# Nanobody design against sugar fermentation stimulation protein B

A tryptophan in a loop near the N-terminus is the most distinctive residue of this site on sugar fermentation stimulation protein B, from Escherichia coli O6:H1. The rest of the site is a mix of helices and loops, bearing both nonpolar and charged side chains.

Target sequence: MESNFIDWHPADIIAGLRKKGTSMAAESRRNGLSSSTLANALSRPWPKGEMIIAKALGTDPWVIWPSRYHDPQTHEFIDRTQLMRSYTKPKK

Starting nanobody (VHH): EVQLVESGGGLVQPGRSLTLSCAASGFTVSRNPMGWYRQAPGKQRELVAAIVNDLTLYADSVKGRFTISRDNAKNSIYLQMNSLRPEDTALYYCAAVLRKTPLQYWGQGTQVTVSS

Here is the predicted structure of the unmutated complex.
Amino acid sequence: MESNFIDWHPADIIAGLRKKGTSMAAESRRNGLSSSTLANALSRPWPKGEMIIAKALGTDPWVIWPSRYHDPQTHEFIDRTQLMRSYTKPKK
Amino acid sequence: EVQLVESGGGLVQPGRSLTLSCAASGFTVSRNPMGWYRQAPGKQRELVAAIVNDLTLYADSVKGRFTISRDNAKNSIYLQMNSLRPEDTALYYCAAVLRKTPLQYWGQGTQVTVSS
Repeated sequence: MESNFIDWHPADIIAGLRKKGTSMAAESRRNGLSSSTLANALSRPWPKGEMIIAKALGTDPWVIWPSRYHDPQTHEFIDRTQLMRSYTKPKK
Repeated sequence: EVQLVESGGGLVQPGRSLTLSCAASGFTVSRNPMGWYRQAPGKQRELVAAIVNDLTLYADSVKGRFTISRDNAKNSIYLQMNSLRPEDTALYYCAAVLRKTPLQYWGQGTQVTVSS
């Protein structure tokens, strides 16, 4: 089944940060990264960067990038921010 | 069980307004990210508006014309659509991502048609 996982567009993410009174560059620096580094999370999977952005927006990374946090075939949730620890438990 | 039921679609002339409603059951709208998406014939489904806690976001094509809102007492979200254009014609879906079971859940959709 083709996925119904619709990620936010990078422009929407940037606008959301602006509404929160911050920016990609500001959040990058606040987290000990160069001003341009956090923007890499907009173009490719990077759980640490995704967590930083999501926290600044007041939400979770899988709300912004559901396609990155679900198995594309089974549609099961994958918490890539807590690799292996969260996935050793049986699924109810 | 989780359900999302959209309503309020219809046929309208360009420049007019519509309000879409999405009634939720099985979860509370106040604690879960929600949004409106639309799909025109032959196109992919796209985000129109989202409400995440106190943050509202809009696609560039609808900014200034559409407003998403939430009514916790009715466990519903709404999309106020002003200055409708023919290119807003689409099937509009309500969607949610639940915090406890973080899947995207979808309603069945409500049709909005804008034509002269």

All structures and binding effects described here are computed, and none has been measured. Residues are numbered sequentially along each chain, not by an antibody scheme. Each variant makes one mutation in the parent, meaning the best design up to that point.

## The three CDR loops

P33F, in the binder's CDR1, is predicted to diminish binding. The model cannot place the starting design on the target with any confidence, and the same holds for this variant, so there are no contacts to compare. The mutation trades a compact ring that restrains the backbone for a bulky aromatic one, and either change could be the cost. P33 stays.

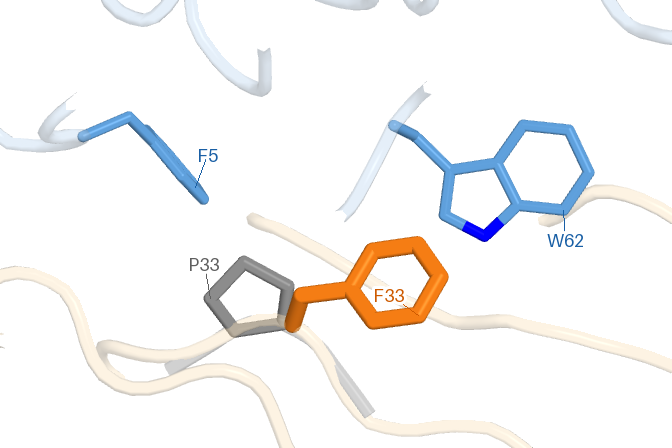
P33F with the old binder laid onto the new pose, showing the old side chain in gray, the new one in orange and target residues F5 and W62 in blue. Dashes in these pictures mark polar contacts in a single prediction; only those that persist from model to model count as bonds in the text.

With Q104K in CDR3, the nanobody is less likely to bind, by the model. Lysine keeps the side chain long and flexible while replacing a neutral amide with a positive charge. Neither version has a dependable pose, so the loss cannot be traced to any target residue, and the mutation is dropped.

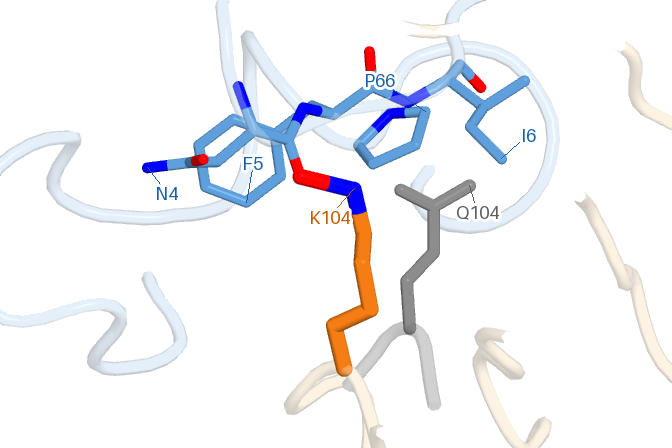
Q104K, shown with target residues N4, F5, I6 and P66.

Q104F leaves predicted binding about where it is. Phenylalanine offers a broad nonpolar face in place of the glutamine amide, but the binder's position on the target remains uncertain. An aromatic ring here brings no evident benefit to the starting design, which continues as the parent.

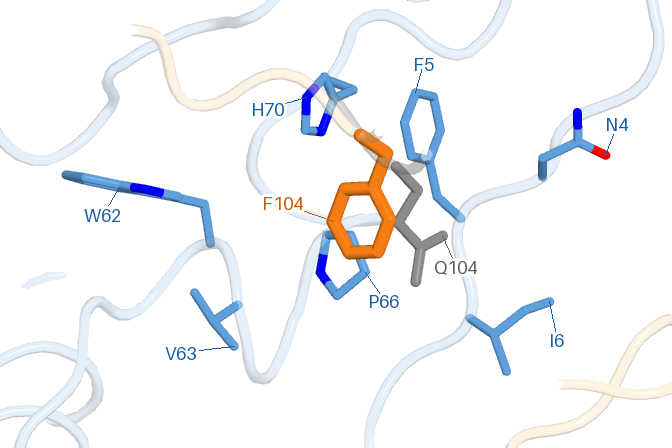
Q104F among target residues N4, F5, I6, W62, V63, P66 and H70.

In CDR2, V52W is predicted to weaken binding. A small branched side chain becomes the largest one available, and the indole may need more room than this position offers. That is an inference from size alone, since neither complex is modelled reliably. The parent keeps V52.

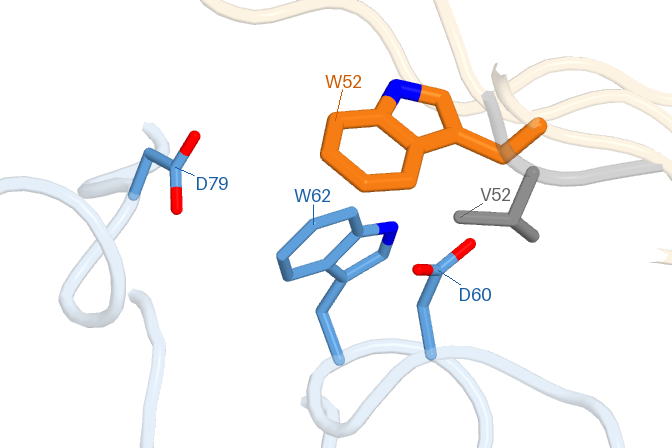
V52W with target residues D60, W62 and D79, the old binder superimposed on the new pose.

The CDR3 mutation P102V makes binding less likely, by the model. Valine frees the backbone from the proline ring while keeping the position small and nonpolar. No trustworthy pose emerges before or after, so contacts do not explain the result. The variant is set aside.

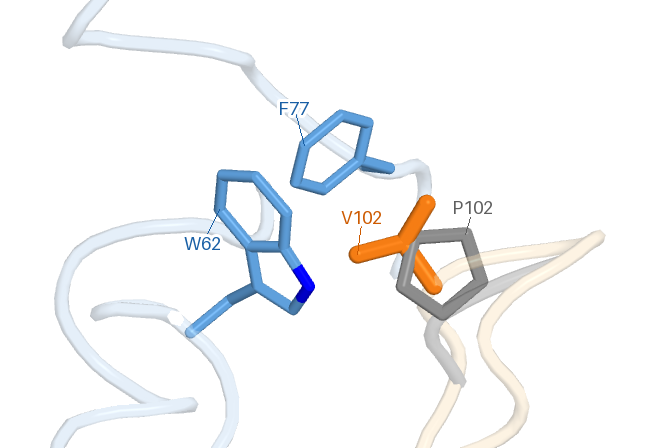
P102V, drawn with W62 and F77 of the target.

V97I, earlier in CDR3, lowers predicted binding. This is a conservative mutation that keeps the branch at the beta carbon and lengthens one arm by a single carbon. The position may have little tolerance for extra volume, although the placement of both designs is too uncertain to show a clash.

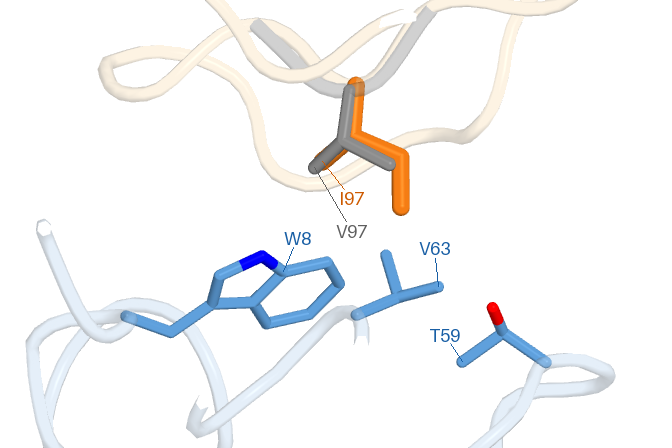
V97I and target residues W8, T59 and V63, with the old binder overlaid on the new pose.

V97A is predicted to diminish binding as well. Alanine removes both arms of the valine, and again there are no reliable contacts to consult. Since a larger and a smaller nonpolar residue both do worse, valine may be close to the size this position needs, and it is retained.

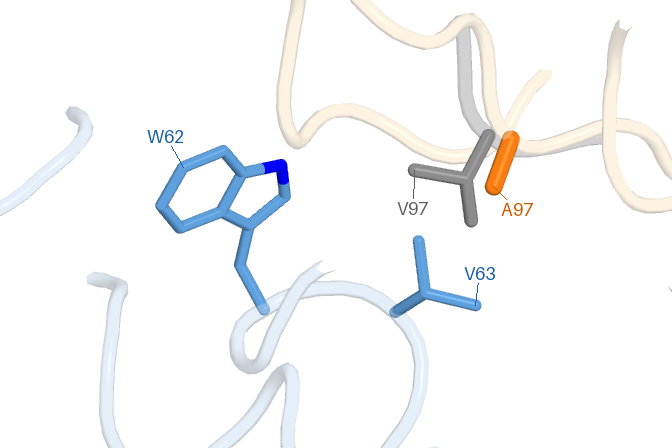
V97A, shown with target residues W62 and V63.

P102L reduces the modelled likelihood of binding. Leucine reaches farther than proline or valine, yet the complex stays too uncertain for its contacts to be read. Together with P102V, this suggests that aliphatic bulk alone does not help at this CDR3 position. The starting design remains the parent.

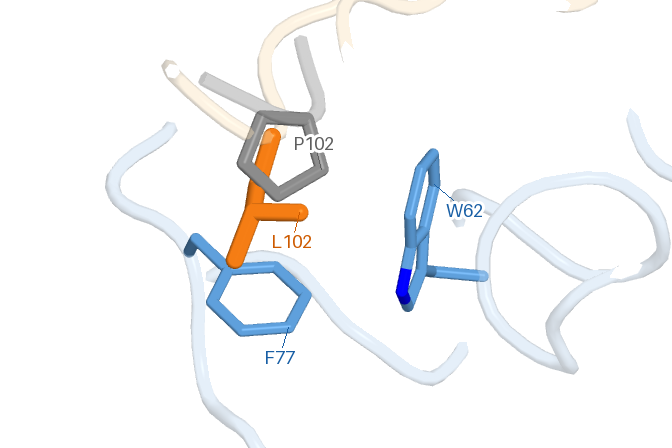
P102L alongside target residues W62 and F77.

A binder carrying N53Q in CDR2 is less likely to bind than its parent, by the model. The amide is preserved but sits one carbon farther from the backbone, with more freedom to move. Reach may therefore matter here, though neither design settles into a pose that could confirm it. N53 stays.

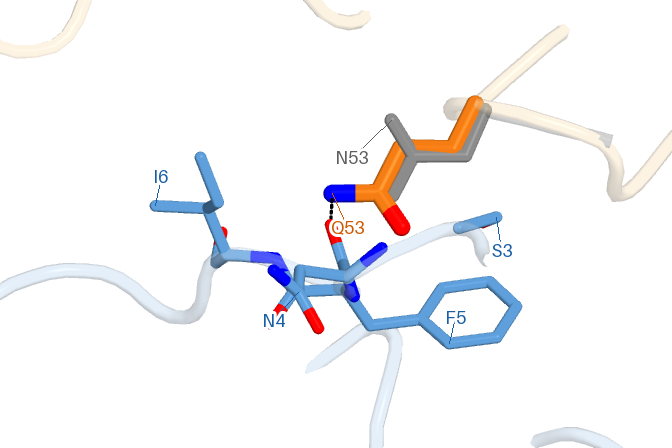
N53Q with target residues S3, N4, F5 and I6, the old binder laid over the new pose.

P102R, in CDR3, is predicted to boost binding, and this variant becomes the parent. Where the proline design has no well-defined position on the target, the arginine design docks confidently. Binder R102 lies against target W62 and F77, makes a backbone hydrogen bond to target H70, and forms a salt bridge with target D79.

Arginine appears to suit a patch where aromatic rings and an acid occur together: its long stem and flat guanidinium group can rest on the rings while its charge meets the carboxylate. Simply removing proline is unlikely to be the explanation, because P102V and P102L do that too and fare worse.

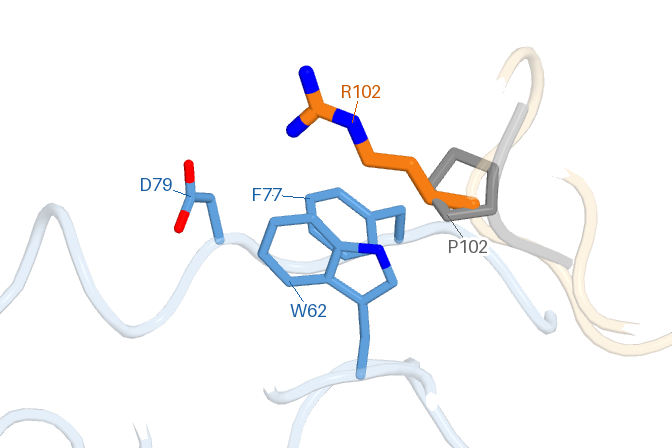
P102R with target residues W62, F77 and D79.

## CDR2 and the target surface from W8 to K19

With L57I in CDR2, the nanobody is more likely to bind, by the model. The parent's leucine rests on target W8; isoleucine keeps that contact and also meets target D12. Elsewhere, binder L55 gains a contact with the target's own L57, while binder Q104 loses its packing against target P66.

The two side chains are isomers, so the benefit probably comes from shape: branching nearer the backbone may seat CDR2 more snugly against the helix bearing D12. The parent is now L57I+P102R.

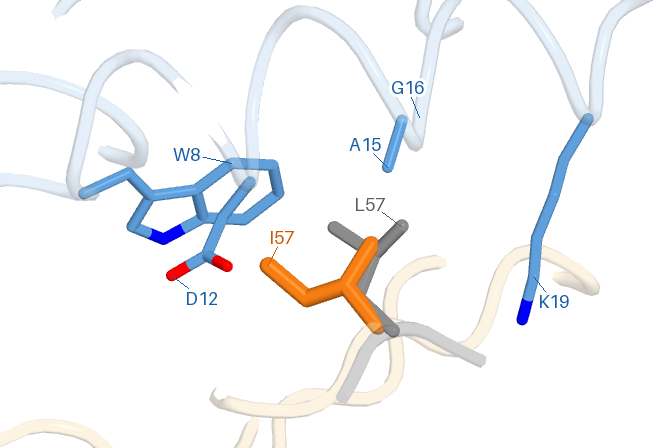
L57I with target residues W8, D12, A15, G16 and K19.

Y58K, at the next CDR2 position, is predicted to diminish binding. The tyrosine only grazes target D12 and K19, and the lysine merely brushes D12, forming no salt bridge. Binder T56 loses a hydrogen bond to target K19, binder L55 leaves target G16, and binder K63 comes close to the like charge of target R18. New packing of binder L103 on target F77 and binder Q104 on target P66 apparently does not compensate.

Extra positive charge may be unwelcome beside the target's R18 and K19, or the tyrosine may help hold CDR2 in shape. Y58 is kept.

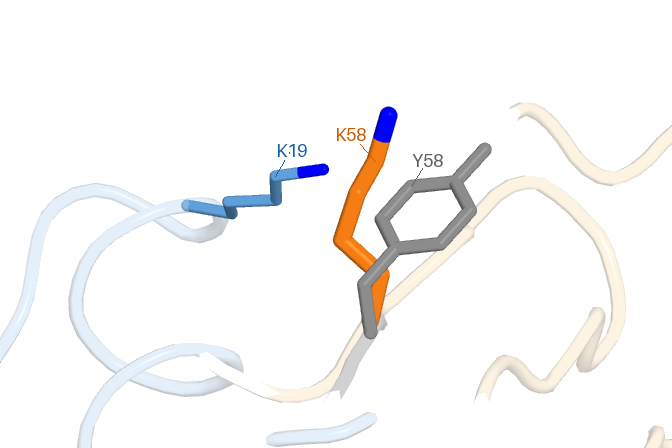
Y58K, drawn with K19 of the target.

## CDR3 and the target surface around F5, W62 and F77

R102P makes the nanobody far less likely to bind, by the model. Restoring proline removes the arginine that engages target W62, F77, H70 and D79, and the placement of the whole binder becomes uncertain again. I57 evidently cannot secure the pose without it, and the parent keeps R102.

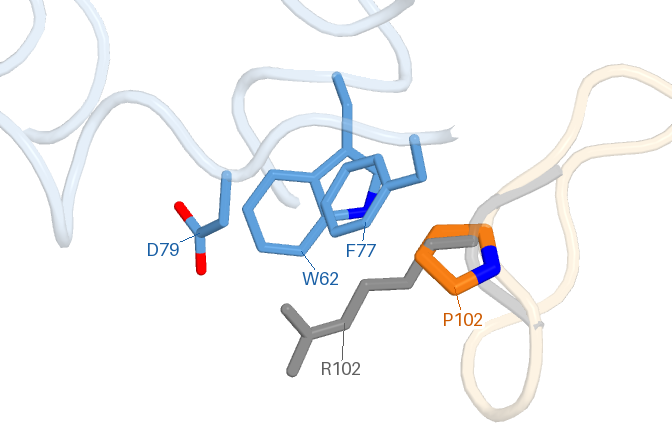
R102P, shown with target residues W62, F77 and D79.

L103T has little effect on predicted binding. The leucine only skims target H70, H75 and F77, whereas threonine sits against H70 and hydrogen bonds to it. Binder L47, A50 and I57 gain contacts with target D12, W8 and G16, respectively. In exchange, binder V52 leaves target T59, binder L55 leaves target G16, and the salt bridge from binder R102 to target D79 is lost.

These gains and losses may roughly cancel, so a new hydrogen bond has to be judged alongside whatever else moves. The mutation is not carried forward.

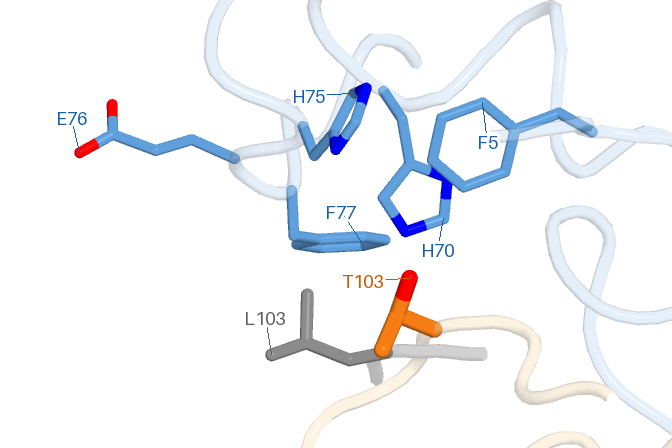
L103T among target residues F5, H70, H75, E76 and F77.

R102W is predicted to diminish binding sharply. Arginine's contacts with target W62, F77, H70 and D79 give way to a complex that the model cannot place reliably. Tryptophan could in principle stack on the aromatic rings, but it is wide and rigid and has no charge to offer D79. The position seems to favor arginine's combination of reach, flexibility and charge, and R102 stays.

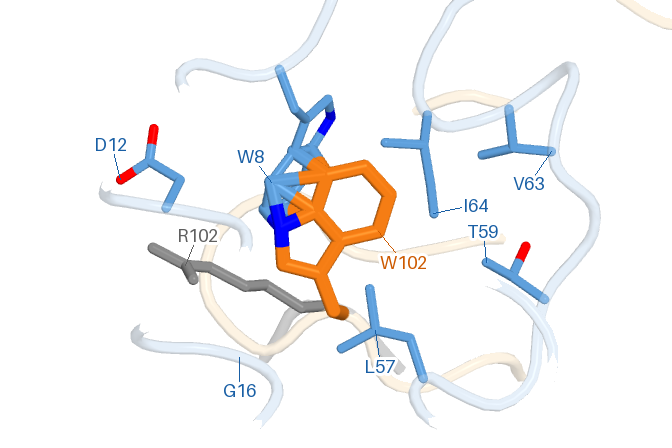
R102W with target residues W8, D12, G16, L57, T59, V63 and I64, the old binder superimposed on the new pose.

Q104V is predicted to boost binding greatly, and it is adopted. The parent's glutamine makes only glancing contact with target N4, F5, I6 and P66, while valine nestles against F5. Binder W106 also gains a hydrogen bond to the backbone of target N4, although binder L55 loses its contact with target G16.

A compact nonpolar side chain plausibly suits this mostly hydrophobic patch, and valine's preference for an extended backbone may help position W106. Q104F is also nonpolar and makes little difference, but it is tested in the starting design, so either its bulk or its different parent could account for the contrast.

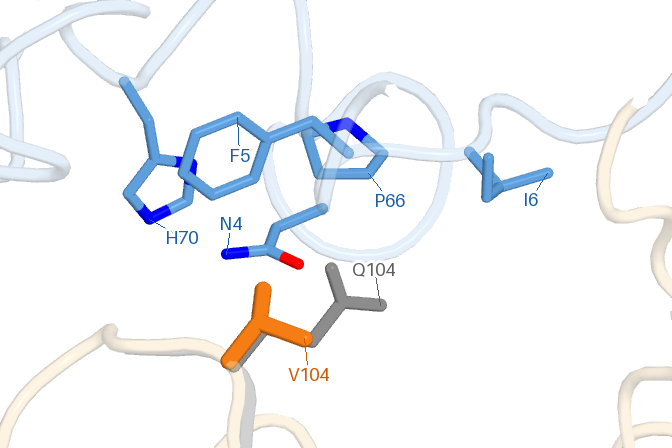
Q104V with target residues N4, F5, I6, P66 and H70.

## The whole interface

The best design is L57I+P102R+Q104V. By the model, it is far more likely to bind than the starting nanobody, and its interface is predicted with confidence.

Final nanobody: EVQLVESGGGLVQPGRSLTLSCAASGFTVSRNPMGWYRQAPGKQRELVAAIVNDLTIYADSVKGRFTISRDNAKNSIYLQMNSLRPEDTALYYCAAVLRKTRLVYWGQGTQVTVSS

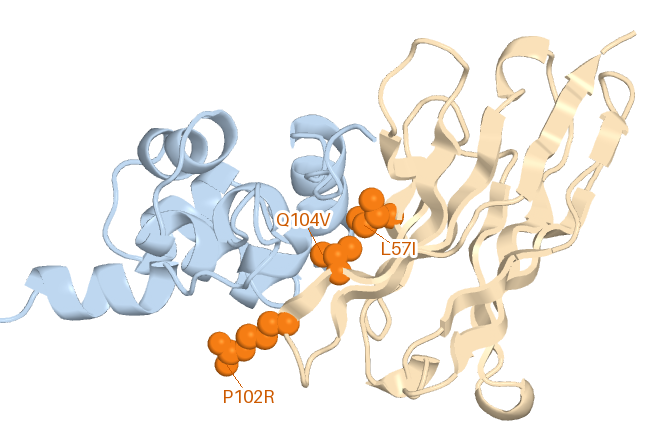
The final complex, with the target in pale blue, the binder in pale orange and the side chains introduced by L57I+P102R+Q104V as orange spheres.

In CDR3, the predictions favor arginine at binder position 102, spanning target W62, F77 and D79, and a compact nonpolar residue such as valine at 104, against target F5. In CDR2 they favor isoleucine at 57, which joins binder L47, A50 and V52 in a nonpolar cluster around target W8. Hydrogen bonds run from binder N53 to the backbone of target G58 and from binder T56 to target K19, while the small binder residues P33 and V97 cover target V63.

The framework takes part too, with binder Y37, R45 and W106 gathered on target I6, though no variant tests these positions. Binder D60 remains near the like charge of target D12, a possible liability that is also untested.

The predictions disfavor proline, valine, leucine or tryptophan at binder position 102, lysine at 58 or 104, large aromatic rings at 33 or 52, a longer amide at 53, and either enlarging or trimming V97. Most of these warnings come from designs with uncertain poses, so their structural causes remain open. Overall, the model favors closely fitted nonpolar side chains on the target's N-terminal loop and a long, positively charged one where its aromatic rings meet D79.